Biochemist: This site mixes exposed nonpolar side chains and cysteines with several arginines and a lysine, so a binder has to cover greasy patches while accommodating the charges beside them. The target is a bacterial SUF system NifU family Fe-S cluster assembly protein.

Its sequence is: MTDLYQQTIVDHARRPRNFGPLPGANRSAEGTNPLCGDELILRLRLGDRIEAVAFEGAGCAVCLASASMMTLAVKDCSASEAARLMQRVRELVAGGNGANLGELESLKGVARYPARRKCALLAWRALEAALAGETTKVSTEL

The starting design, a 65-residue minibinder, is: MTEEEKRLAYEIAEGFERIIEELYDLVEMLEEAGDEEGARRVMRVANIIENPLVDFLARYVYPDN

Predicted structure:
Amino acid sequence: MTDLYQQTIVDHARRPRNFGPLPGANRSAEGTNPLCGDELILRLRLGDRIEAVAFEGAGCAVCLASASMMTLAVKDCSASEAARLMQRVRELVAGGNGANLGELESLKGVARYPARRKCALLAWRALEAALAGETTKVSTEL
Amino acid sequence: MTEEEKRLAYEIAEGFERIIEELYDLVEMLEEAGDEEGARRVMRVANIIENPLVDFLARYVYPDN
């Protein structure tokens, strides 16, 4: 059995946390993965820190699980802390070190499947856009 | 579940995962050949198979999930 569908991935894909609308959101971004067909909308309430974050959308198990775990991991982060976490997740899904990432370590299984790396990173790219105040739709195809 | 039932459930899940891995390999080959439409079509097949695999894993392999 591969690491891709380990218990954490299955749990978050079936019961995504912070799934739904976000009243009071002041930042948002949309993301797509044309290869996989994933689509999501990320919303957050950003003050000095990320006070709340939610997402809606449809996608594969990896995409949903990654988004779900992201919403838990970035709550109460500053924008700079969230950016550092994004970089560590990028390194993890590329086959690098995943120490001290908690449940996000479950994404390591995508490293062998470039198509699933895109699924794992979609929510993080949407987060990056939302934190920057961008209104553009992001895509895993560059 | 009995131990024999658990063993069979694990073997079934491995079969599903093997098929999905081969579909991912085909996606990579199609992308390298420049056939983006073909790659998307194969990825949709993998995603269709993924849904019942995730349900099966939750019910029979990770029952406390």

Structural biologist: Every structure and binding outcome here comes from a prediction model, with nothing measured in an assay. The binder lays two helices across the site, followed by a short tail. Each variant is built on the baseline, the best design so far, and compared with it.

Biochemist: How does binding shift, if at all, with A39E+V54H?

Structural biologist: Predicted binding shifts sharply downward. In the second helix, V54 rests against target Y5 and R14; histidine leaves Y5 and hydrogen-bonds to the target's V10 backbone. E39 reaches target L35, but binder V27 and E31 lose it. Both substitutions put polar groups beside nonpolar surface, and either could be responsible.

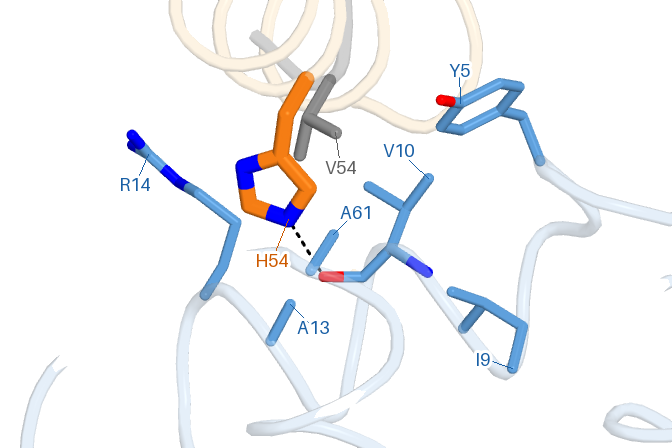
V54H near target Y5, V10, A13 and R14, with the old side chain gray, the new one orange and target residues blue. Each close-up shows one of several predicted models, with close polar atoms joined by dashes; the text counts only contacts that most of the models share.

Biochemist: Were the binder to carry Y10G+Y62K, how would it fare?

Structural biologist: Worse than the baseline, by prediction. Glycine in the first helix gives up the contact with target M1. In the tail, Y62 lies across target Q6, Q7 and V10, and of these lysine keeps only Q7. Losing two broad rings probably leaves too much surface uncovered.

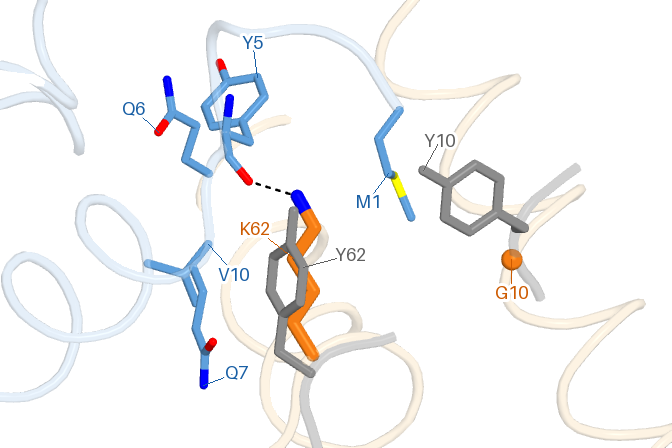
Y62K and Y10G with target M1, Y5, Q6, Q7 and V10.

Biochemist: What's the verdict on M43R+V61A?

Structural biologist: Neutral, with predicted binding about unchanged. Like methionine, R43 lies against target L35 and C36, and it adds hydrogen bonds to the target backbone at P34 and L35. But A61 loses target M1, and binder E21 and Y24 each lose a hydrogen bond. Gains and losses may cancel. The starting design remains the baseline.

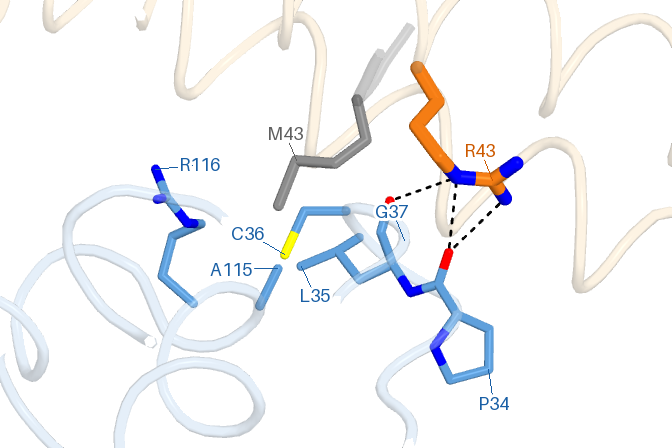
M43R beside target P34, L35 and C36.

Biochemist: Which way does binding move with Y24S+E28M?

Structural biologist: Upward, in the prediction. Both sit in the first helix. The bulky Y24 touches target L4, Y113 and R116, whereas serine keeps Y113 and hydrogen-bonds to the target's A115 backbone. M28 gives up glutamate's bond to that backbone and lies over target P114 and A115, a nonpolar patch that plausibly suits it. The credit can't be divided, and both enter the baseline.

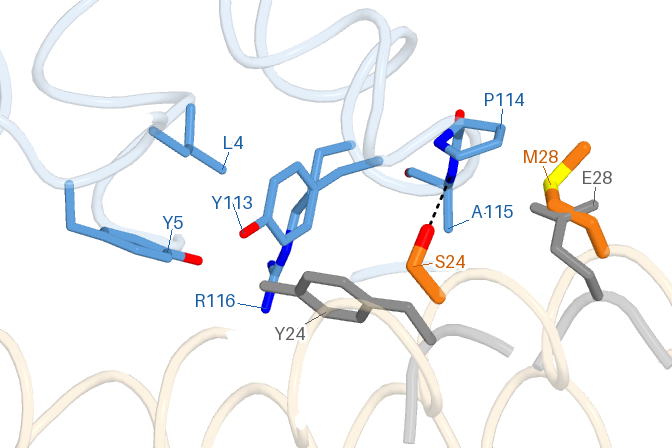
Y24S and E28M around target Y113, P114, A115 and R116.

Biochemist: How would R40V+Y62S compare with that baseline?

Structural biologist: It is expected to do worse. Valine in the second helix still touches target L35, as R40 does. S62, however, loses all of tyrosine's contacts, including those with target Q6, Q7 and V10. That makes the missing ring the likelier cause.

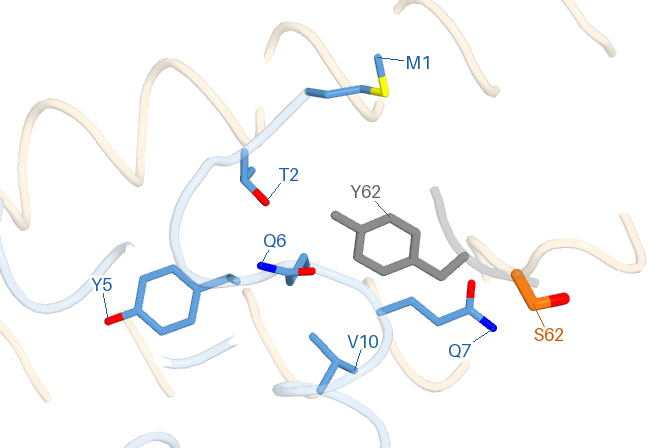
Y62S with target T2, Y5, Q6, Q7 and V10.

Biochemist: And the verdict on E17M+E21A?

Structural biologist: Favourable: predicted binding improves. E17, in the first helix, hydrogen-bonds to the target backbone but sits near the like charge of target D3. Methionine removes that repulsion and nestles against target M1, D3 and Y5. A21 forfeits a salt bridge to target R112 yet touches both it and Y113. This stretch seems to prefer nonpolar contact, and both substitutions are carried forward.

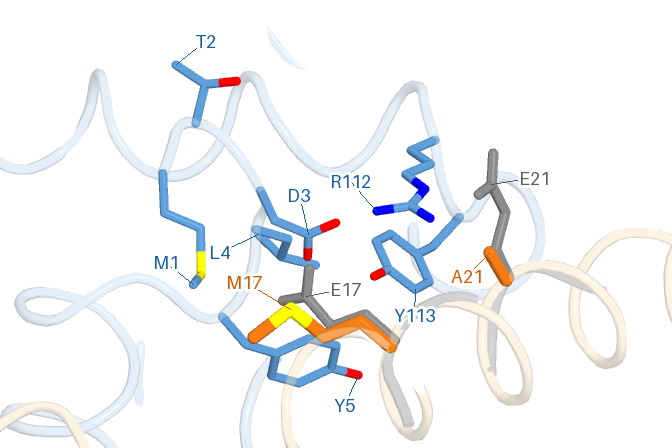
E17M and E21A among target M1, D3, Y5, R112 and Y113.

Biochemist: Does binding shift with I20V+D25E?

Structural biologist: It shifts downward in the model. Binder position 20 touches target Y113 with either side chain, while D25 only grazes target P114 and glutamate makes no lasting contact. Valine may fill the space less well, but the contacts don't clearly explain the drop.

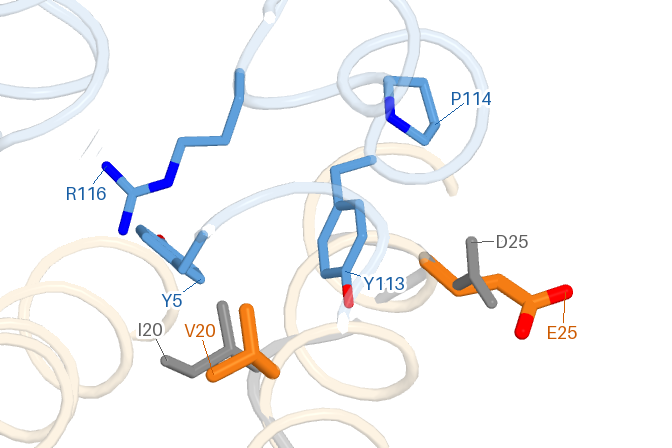
I20V and D25E near target Y5, Y113 and P114.

Biochemist: How would a binder with A46V+N47D fare?

Structural biologist: Far worse, by prediction. In the second helix, N47 hydrogen-bonds to target R116 and the backbone of target C36; aspartate loses both. Its carboxylate can't donate a hydrogen bond as the amide can, which may matter here. V46, like alanine, hardly reaches target R116, though its extra bulk could contribute.

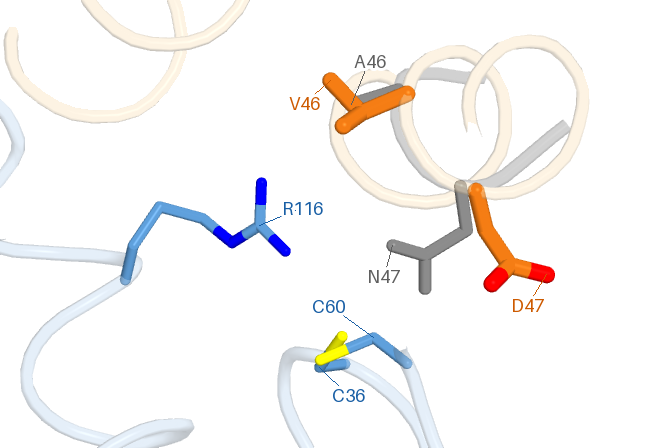
N47D and A46V with target C36, C60 and R116.

Biochemist: What's your reading of S24P+R40D?

Structural biologist: Strongly unfavourable, with much weaker predicted binding. P24 loses serine's bond to the target's A115 backbone and meets target C36 and R116 instead, while D40 loses target L35. Binder M17 and I20 also give up interactions with target Y113. Proline lacks the backbone NH that a helix needs, so it may disturb how the first helix sits.

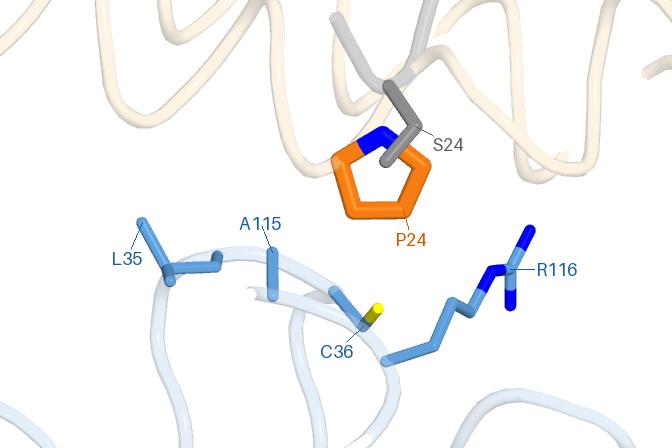
S24P with target L35, C36, A115 and R116, the old binder overlaid on the new pose.

Biochemist: What shift comes with E31D+N65D?

Structural biologist: A downward one is predicted. Late in the first helix, E31 touches target L35 and forms a salt bridge with target K118. The shorter aspartate loses both while staying near the negative charge of target E141. D65, the terminal residue, merely brushes target Q7, so lost reach at 31 is the more plausible explanation.

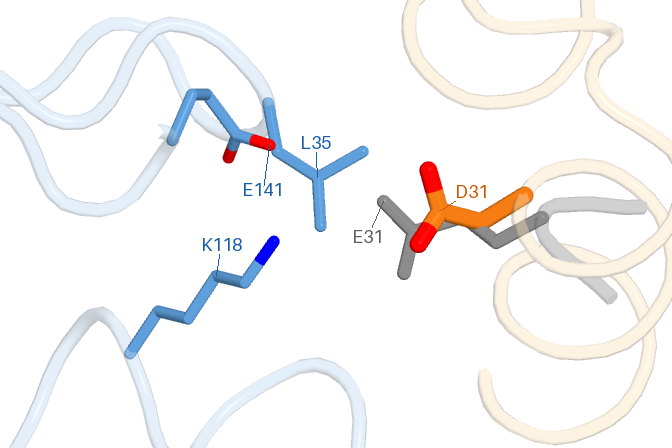
E31D with target L35, K118 and E141.

Biochemist: Suppose the binder carries S24D+N65Q?

Structural biologist: It is predicted to be on par with the baseline. D24 trades serine's backbone hydrogen bond for a salt bridge with target R116, and Q65 bonds through its backbone to target R15. Binder M17 and I20 lose interactions with target Y113, perhaps offsetting those gains. Neither substitution is kept.

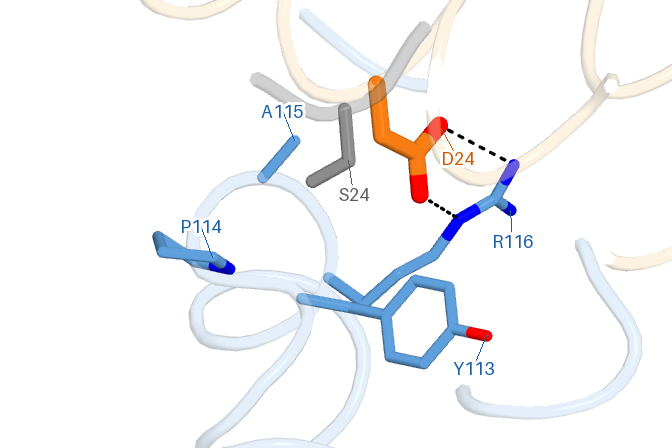
S24D beside target Y113, A115 and R116.

Biochemist: What's the verdict on A39G+N65G?

Structural biologist: Unfavourable, with weaker computed binding. Binder position 39 only skims target L35 before and after, and 65 has no persistent partner either way, so their contacts explain little. Binder E31 does lose L35, and glycine might loosen the second helix.

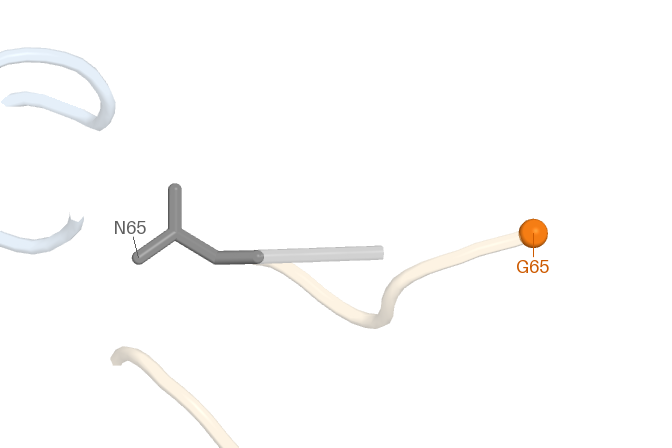
N65G, with the old binder overlaid on the new pose and no target residue close enough to draw.

Biochemist: How does binding respond to V27A+E31D?

Structural biologist: It falls, according to the prediction. V27 spans target L35 and A115, and alanine reaches neither. D31 again loses target L35 and K118. Shortening two side chains a helical turn apart probably leaves this part of the helix with little grip.

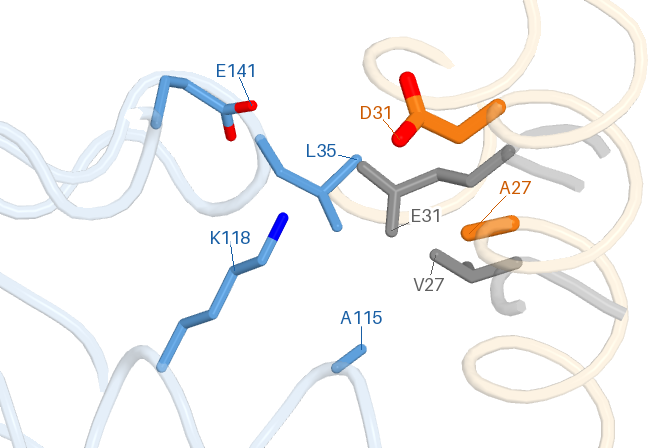
E31D and V27A with target L35, A115, K118 and E141.

Biochemist: How would F16Y+I20L fare against the baseline?

Structural biologist: Better, the model predicts. Isoleucine at binder position 20 touches target Y113, while leucine, branching farther from the backbone, contacts both Y113 and target Y5. Position 16 makes no sustained target contact with either ring. Bridging the two tyrosines is the natural explanation, although the tail also gains hydrogen bonds to target Q7 and neither substitution appears alone. Both join the baseline.

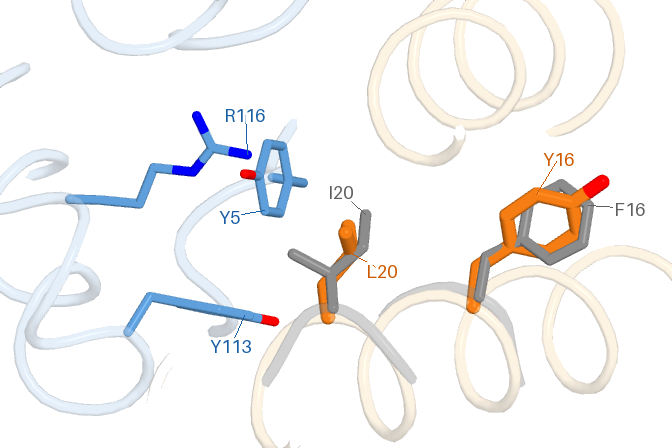
I20L and F16Y with target Y5, Y113 and R116.

Biochemist: Where do you come down on L20F+Y62K?

Structural biologist: Very unfavourable: predicted binding is far weaker. F20 still touches target Y5 and Y113, but K62 loses target Q6, Q7 and V10. Binder M17 also slips off target M1 and D3, and A21 off target R112. The larger ring at 20 may displace its neighbours, compounding the loss in the tail.

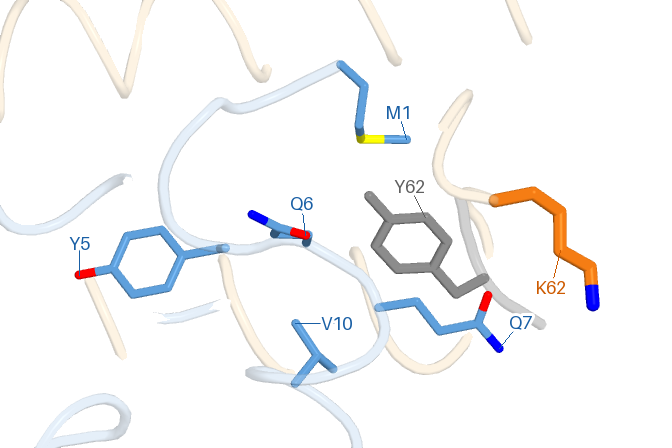
Y62K with target Y5, Q6, Q7 and V10.

Biochemist: Is there a shift with S24T+E31Q?

Structural biologist: Yes, predicted binding goes down. T24 touches target Y113 and A115 but lacks serine's backbone hydrogen bond. Q31 keeps target L35 and escapes the repulsion from target E141, yet loses the salt bridge to target K118. That suggests charge matters at 31 as well as length, though threonine may share the blame.

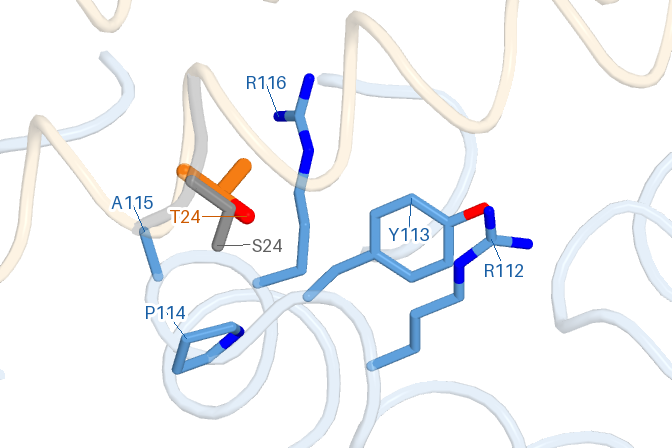
S24T near target Y113, P114, A115 and R116.

Biochemist: Were the binder to carry M28F+N47D, how would it do?

Structural biologist: Worse than the baseline, by prediction. F28 keeps target P114 but loses target A115, perhaps because a rigid ring adapts less well than methionine. D47 forms a salt bridge with target R116 this time, but again lacks the bond to the target's C36 backbone. The added charge evidently doesn't compensate for what the pair loses.

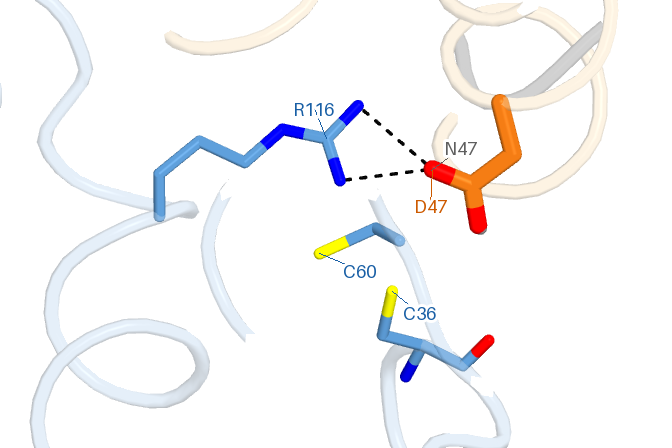
N47D with target C36, C60 and R116.

Biochemist: Which design comes out best overall?

Structural biologist: The one carrying F16Y+E17M+I20L+E21A+Y24S+E28M, with all its substitutions in the first helix. It is predicted to bind far better than the start, and its interface is modelled with confidence.

Its sequence is: MTEEEKRLAYEIAEGYMRILAELSDLVMMLEEAGDEEGARRVMRVANIIENPLVDFLARYVYPDN

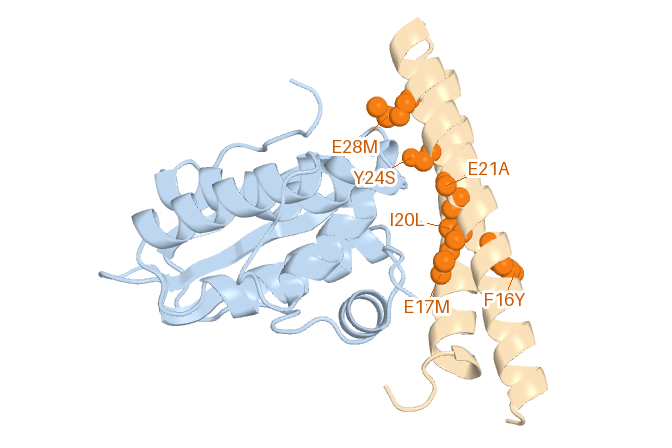
The whole final complex, with the target pale blue, the binder pale orange and side chains that differ from the start as orange spheres.

Biochemist: So what does this target want from a binder?

Structural biologist: The predictions favor a largely nonpolar face on the first helix, bearing in mind that every substitution comes paired with another. That means methionine at 17 against target M1 and Y5, leucine at 20 between target Y5 and Y113, alanine at 21, valine at 27 against target L35 and A115, and methionine at 28 over target P114 and A115. Position 24 suits a small polar residue, serine or possibly aspartate, and 31 suits glutamate, which reaches target K118.

In the second helix, they favor asparagine at 47, linking target C36 and R116, and valine at 54. Binder E50 and D55 pair with target R116 and R14, though no variant probes them. In the tail, tyrosine at 62 covers target Q6, Q7 and V10.

The predictions argue against replacing that tyrosine with lysine or serine, shortening or neutralizing E31, putting aspartate at 47, and introducing proline or glycine into the helices.